A tyrosine set among hydrophobic side chains marks the centre of the binding site on the target, a zinc finger ZPR1-type domain-containing protein from Aeropyrum. Around it, strands carry a mixture of nonpolar and acidic residues, bordered by loops and a helix. The binder was a 66-residue minibinder whose first helix lay across this surface. All structures and effects on binding were computed, and none was measured.

The target sequence was: MGYTLNEQLTDITICPRCSAPSAIYRYSISSERSNEGVYVRIVYSMKCDICGYSESMRGSMPLSVAYKLRHLFIPRVKIALEKTYLLAEKLEKRA

The starting binder sequence was: HSKYEDIMLRFSIAENRVILARYALRIRAIEKSNLSEKEKERRIRRVRREMEYYKNQIREYRAILA

Here is the predicted structure of the unmutated complex.
Amino acid sequence: MGYTLNEQLTDITICPRCSAPSAIYRYSISSERSNEGVYVRIVYSMKCDICGYSESMRGSMPLSVAYKLRHLFIPRVKIALEKTYLLAEKLEKRA
Amino acid sequence: HSKYEDIMLRFSIAENRVILARYALRIRAIEKSNLSEKEKERRIRRVRREMEYYKNQIREYRAILA
Repeated sequence: MGYTLNEQLTDITICPRCSAPSAIYRYSISSERSNEGVYVRIVYSMKCDICGYSESMRGSMPLSVAYKLRHLFIPRVKIALEKTYLLAEKLEKRA
Repeated sequence: HSKYEDIMLRFSIAENRVILARYALRIRAIEKSNLSEKEKERRIRRVRREMEYYKNQIREYRAILA
């Protein structure tokens, strides 16, 4: 989808409690349209299968703000964000 | 710094921890390999140097959030 952001990643992370590099990390980022514009929603969770520690975080921001901060995303997400932003901008110009 | 910057810094810290986990697993793989002990030490030292960049980024981001 050219102007819709939707990325999901599953990977291993270091557990902050036990330091094991075997905790399971899940990350998702998507775009949503609303009456107030296009927003980016970010969700992160991890769970350590060794010690049971878990954590999660949620964040939301306007697409334009996410684009300004794109260097803080991993390269795969940065590229998808750039594509989504440029296409959204292009479609607005045609309207 | 803004509310959105705080959100992104926290997510960036989490992402750096994922990268560190990949390096830690690479060290474990080197340790279990059939390379000589001298070669294992050399490769692990190289991996640890690369890990320092990401550890420094986490420290920087935490300092900004404080």

In the first design, Arg17Ile was predicted to loosen the binder's grip greatly relative to the starting sequence. Arg17 had formed a salt bridge with the target's Glu55, hydrogen-bonded to Tyr44 and the Ile14 backbone, and rested against Pro16. Isoleucine can make none of these polar interactions, which may explain why the complex could no longer be placed reliably.

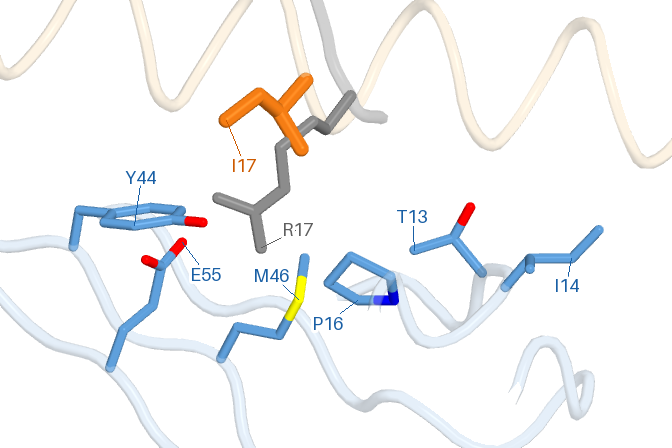
Arg17Ile near the target's Ile14, Pro16, Tyr44 and Glu55, with the old side chain in gray, the new one in orange and target residues in blue. In every panel, a dashed line is a polar contact in that particular model; only those that persist from model to model count as bonds in the text.

Under Glu15Leu, predicted affinity went up. The glutamate had touched only the target's Ile74, whereas leucine also reached its Leu9 and Tyr27. A nonpolar side chain presumably suited this hydrophobic patch better than a carboxylate did, and the mutation was carried forward.

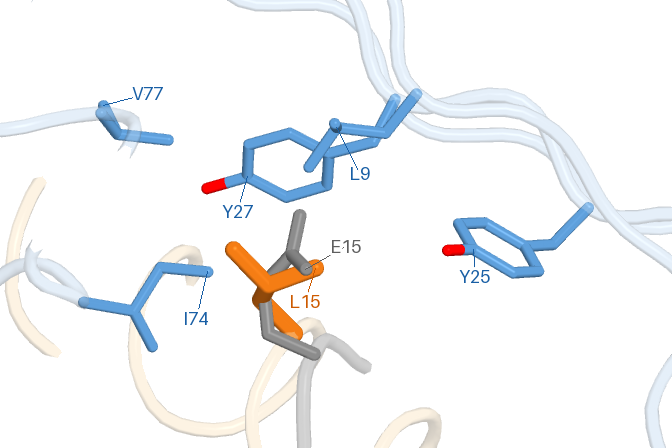
Glu15Leu beside the target's Leu9, Tyr27 and Ile74.

After Phe11Tyr, the binder showed a large predicted loss of affinity relative to the best design so far. Phe11 had been enclosed by the target's Tyr27, Ile42 to Tyr44 and Met57 to Gly59. The variant gave no dependable binding mode, suggesting that the pocket lacked either room or a partner for the added hydroxyl.

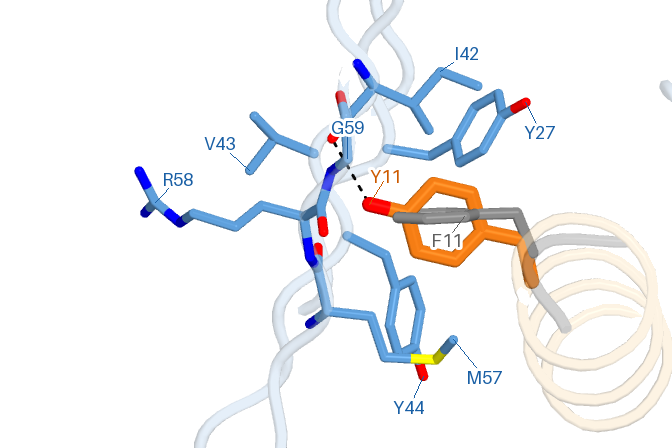
Phe11Tyr among the target's Tyr27, Ile42, Tyr44 and Met57.

The Ser12Trp variant was predicted to be a weaker binder. Tryptophan lay against the target's Leu72 and Ile74 but gave up the serine's hydrogen bond to the Leu72 backbone. The binder's Ile7, Met8 and Leu9 also lost contacts, as though the bulky ring had pushed this part of the helix away.

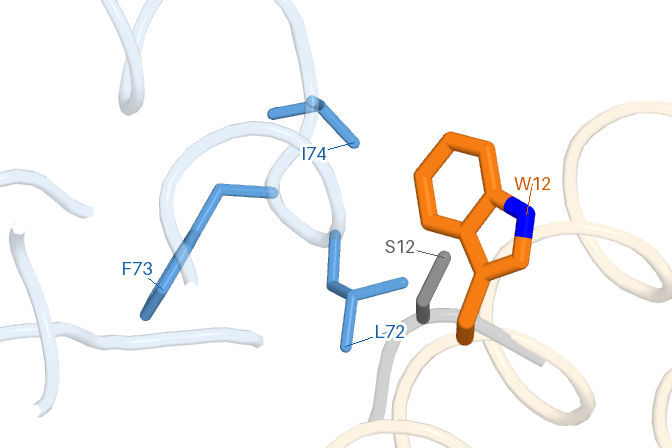
Ser12Trp next to the target's Leu72, Phe73 and Ile74.

Applied to the best design so far, Leu25His strongly disfavored binding in the prediction. Leucine had covered the target's Thr13, Ile14 and Pro21, and with histidine the binder's position became uncertain. A flat, polar ring was probably a poor match for this largely aliphatic surface.

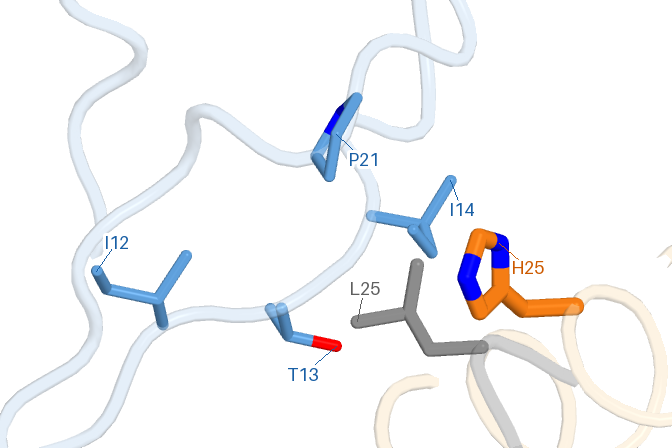
Leu25His facing the target's Thr13, Ile14 and Pro21.

Once Ala24Ile was made, the binder was expected to hold the target more loosely. Isoleucine pressed against the target's Ile14, which alanine had only grazed, but the binder's Leu15 and Arg22 lost interactions, including the bond from Arg22 to the Ile12 backbone. The extra bulk seems to have cost more elsewhere than it gained locally.

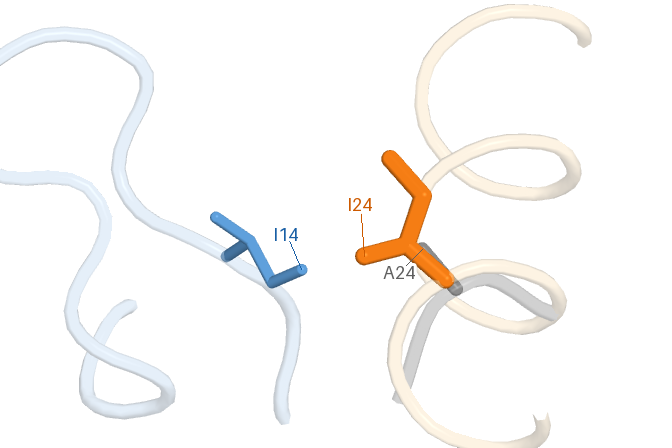
Ala24Ile opposite the target's Ile14.

Under Ala21Gly, computed affinity rose. Alanine had sat against the target's Ile14, while glycine only brushed Thr13 and Ile14. The backbone at the binder's Val18 and Arg22, however, gained hydrogen bonds to Thr13. Removing the methyl group apparently let the helix approach the strand closely enough to offset glycine's usual cost to helix stability. The mutation joined Leu15 in the best design so far.

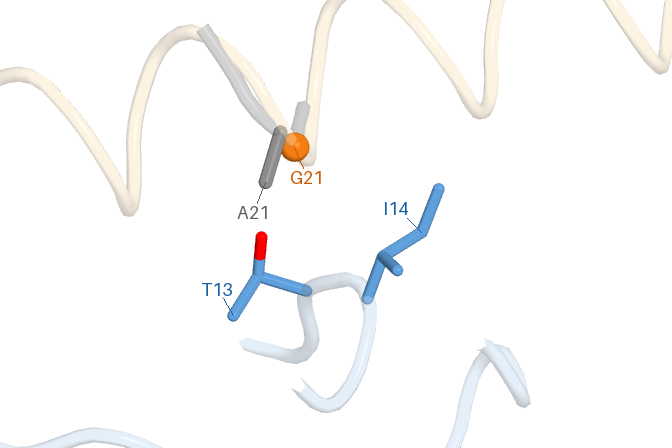
Ala21Gly close to the target's Thr13 and Ile14.

After Leu15Met, the model showed a gain in affinity. Leucine had contacted the target's Tyr27 and Ile74, whereas methionine settled against Tyr25, Tyr27 and Tyr44, although the binder's Phe11 lost touch with Tyr27. A flexible, sulfur-containing chain pairs well with aromatic rings, which plausibly accounted for the gain. Met15 was retained.

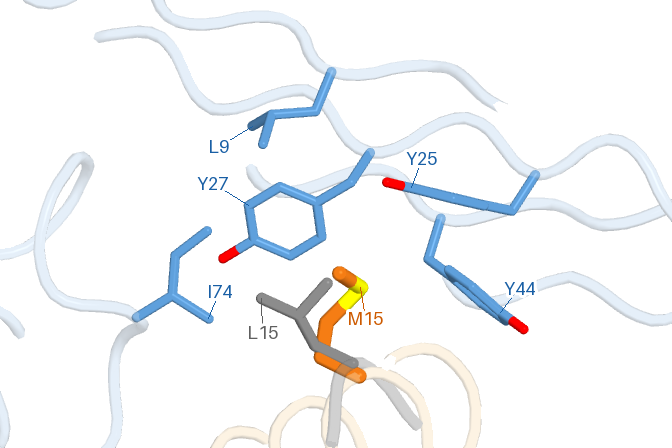
Leu15Met among the target's Tyr25, Tyr27, Tyr44 and Ile74.

The Arg22Ser variant was a weaker binder by prediction. Serine preserved the hydrogen bonds to the target's Ile12 and Thr13, but lost the arginine's salt bridge with Asp11 and its packing against Asp11 and Thr13. Other contacts shifted in both directions, so the missing charge pair was a likely cause, if not necessarily the only one.

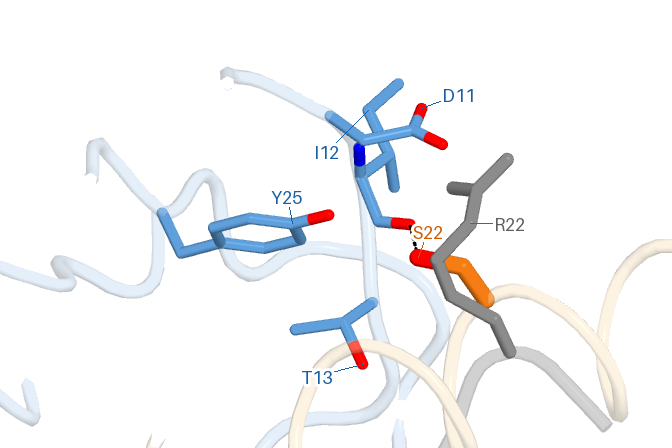
Arg22Ser alongside the target's Asp11, Ile12 and Thr13.

Arg28Phe, applied to the best design so far, was essentially neutral for predicted binding and was not adopted. Arginine had leaned on the target's Ile14 and hydrogen-bonded to the Ser19 backbone, while phenylalanine merely skimmed Ile14. These peripheral interactions appeared to contribute little.

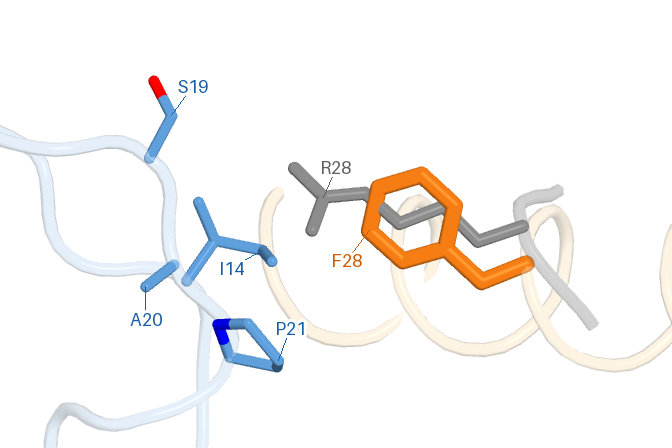
Arg28Phe near the target's Ile14, Ser19 and Pro21.

Once Gly21Phe and Arg28His were made together, the predicted grip became far looser. No reliable complex emerged to replace the one in which Gly21 lay close to the target's Thr13 and Arg28 reached Ser19. A ring at position 21 could well have obstructed that close approach, but the two mutations were not tested separately.

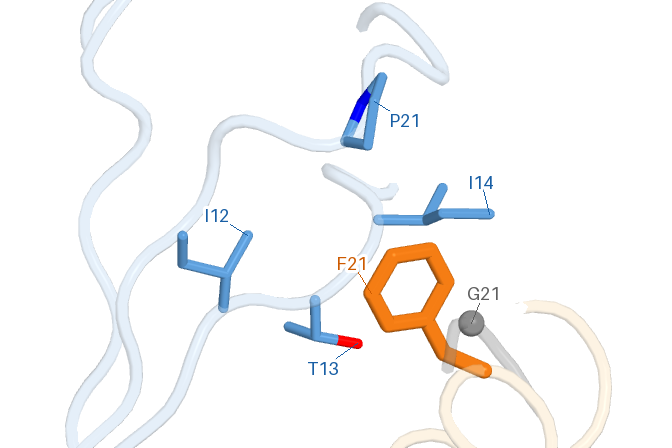
Gly21Phe against the target's Ile12, Thr13, Ile14 and Pro21.

Under Arg28Lys, predicted affinity held steady, and arginine stayed. Lysine kept the charge but made only glancing contact with the target's Ile14 and Ser19. As with phenylalanine, the backbone hydrogen bond seemed dispensable.

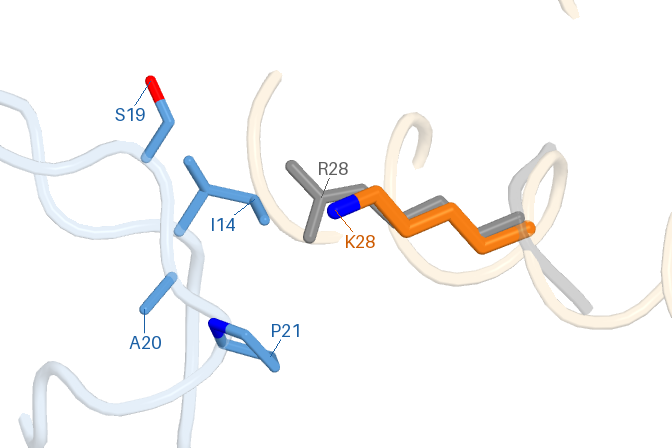
Arg28Lys beside the target's Ile14 and Ser19.

After Tyr4Ile, the binder showed a loss in modelled affinity. Tyrosine had spanned the target's Met61, Pro62 and Val65, of which isoleucine reached only Met61. The binder's Phe11 and Met15 also lost contacts, so the cost may have come from a shift of the helix as well as from reduced local coverage.

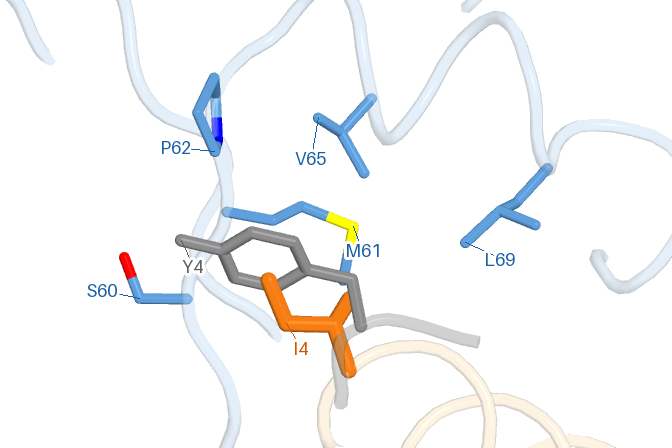
Tyr4Ile by the target's Met61, Pro62 and Val65.

The Arg10Met variant was predicted to bind much as the best design so far did. Both side chains made only marginal contact with the target's Met57, and the positive charge had no evident partner to lose.

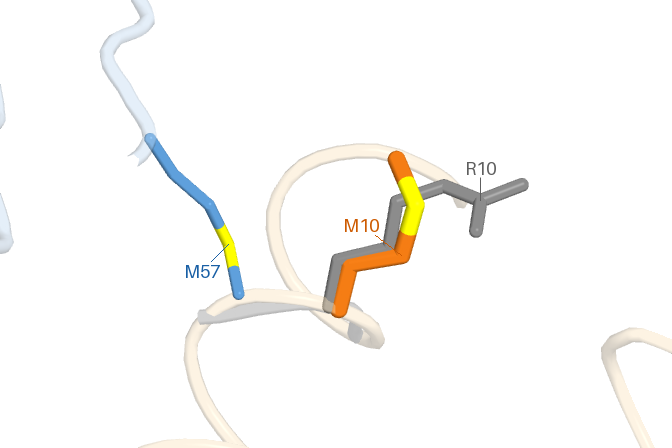
Arg10Met near the target's Met57.

Applied to the same parent, Arg10Asp was computed to be binding-neutral. Aspartate lay more firmly against the target's Met57, without apparent benefit. Tolerance even of charge reversal suggested that position 10 mattered little, and Arg10 was left in place.

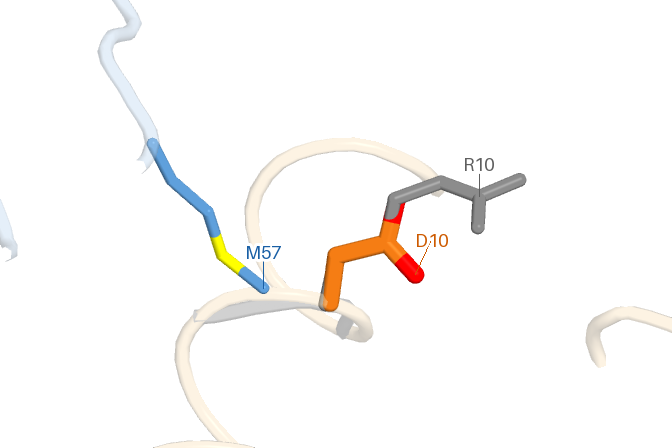
Arg10Asp next to the target's Met57.

Once Met15Glu and Glu50Arg were introduced, the binder was predicted to grip less tightly. Glu15 touched the target's Ile74 but left the tyrosines that methionine had engaged, while position 50, on the binder's second helix, made no lasting contact in either form. The result agreed with the earlier preference for a nonpolar residue at position 15, although an indirect effect of Arg50 could not be excluded.

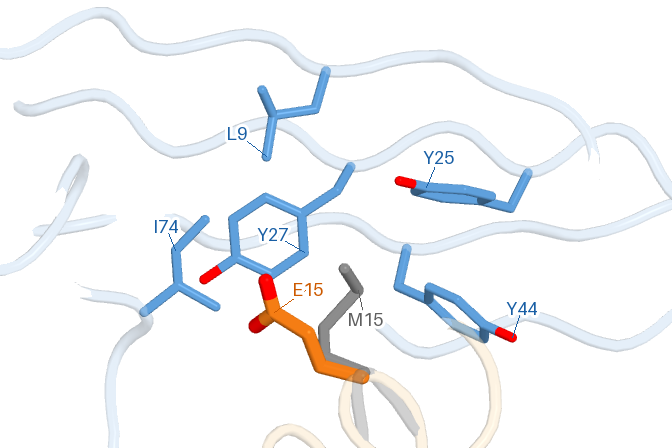
Met15Glu among the target's Tyr25, Tyr27, Tyr44 and Ile74.

Under Arg17Lys and Gly21Thr, predicted affinity fell sharply. Lysine, despite its charge, did not maintain the salt bridge with the target's Glu55. Threonine hydrogen-bonded to Thr13 and contacted Ile14, but the binder's Val18 lost both its packing and its backbone bond with Thr13. Either mutation, or both, could have been responsible.

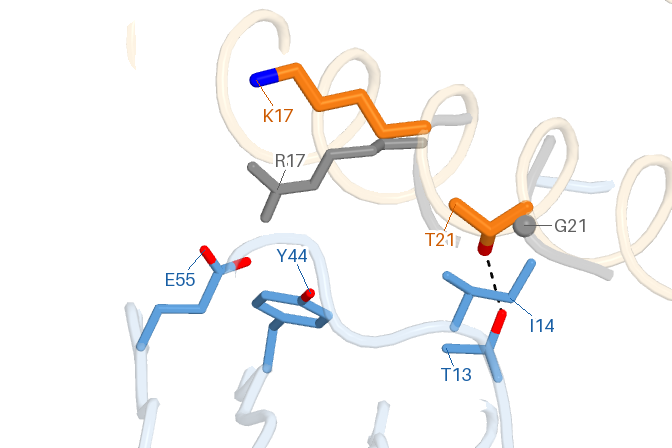
Gly21Thr and Arg17Lys with the target's Thr13, Ile14, Tyr44 and Glu55.

After Tyr4Glu and Phe11Val, the binder showed a predicted gain over the best design so far. Glu4 kept contact with the target's Met61 and Val65 but not Pro62. Val11 gave up Val43, Arg58 and Gly59, retained Ile42, Tyr44 and Met57, and added Tyr27. The binder's Ile7, Met15 and Arg17 gained contacts with Gly59, Ile74 and Pro16 respectively, while its Met8 lost Leu69. A smaller residue at position 11 may have let the helix seat better, but neither mutation could be credited alone. Both were kept.

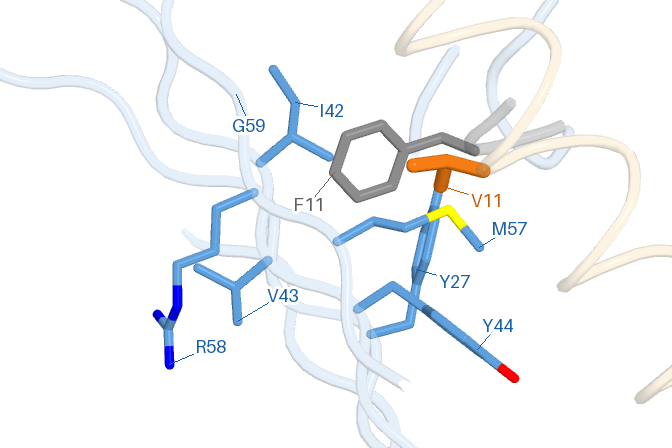
Phe11Val among the target's Tyr27, Ile42, Tyr44 and Met57.

This design, carrying Tyr4Glu, Phe11Val, Glu15Met and Ala21Gly relative to the start, was the best overall. Its interface was modelled with confidence, and it was predicted to bind far better than the starting sequence.

The final binder sequence was: HSKEEDIMLRVSIAMNRVILGRYALRIRAIEKSNLSEKEKERRIRRVRREMEYYKNQIREYRAILA

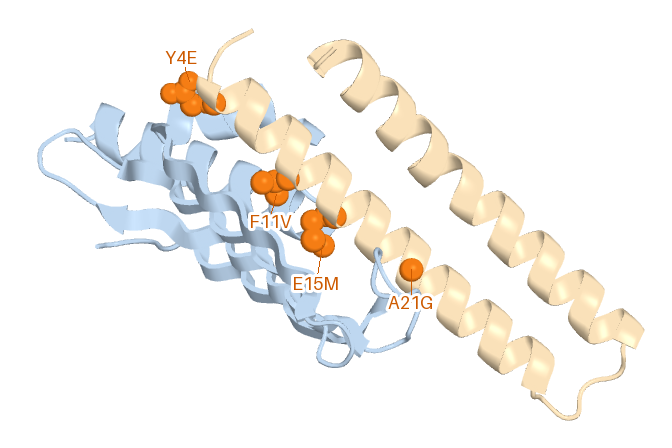
The whole final complex, with the target in pale blue, the binder in pale orange and side chains that differ from the start as orange spheres.

Taken together, the predictions favored a helix that lay close to the target and presented nonpolar side chains of moderate size. At binder position 15 they preferred methionine to leucine, and leucine to glutamate, against the target's Tyr25, Tyr27, Tyr44 and Ile74. Position 11 accepted phenylalanine, or valine in combination with Glu4, while Leu25 suited the surface around Ile14 and Pro21. Arginines at positions 17 and 22 were favored opposite the target's Glu55 and Asp11, with glycine at position 21 permitting backbone bonds to Thr13. The binder's Met8 and Val18 supplied further packing but were never varied, and positions 10 and 28 tolerated the single substitutions tried. The predictions argued against added bulk at positions 12 and 24, and probably 21, against tyrosine at 11, histidine at 25 and isoleucine at 4, and against giving up either salt bridge.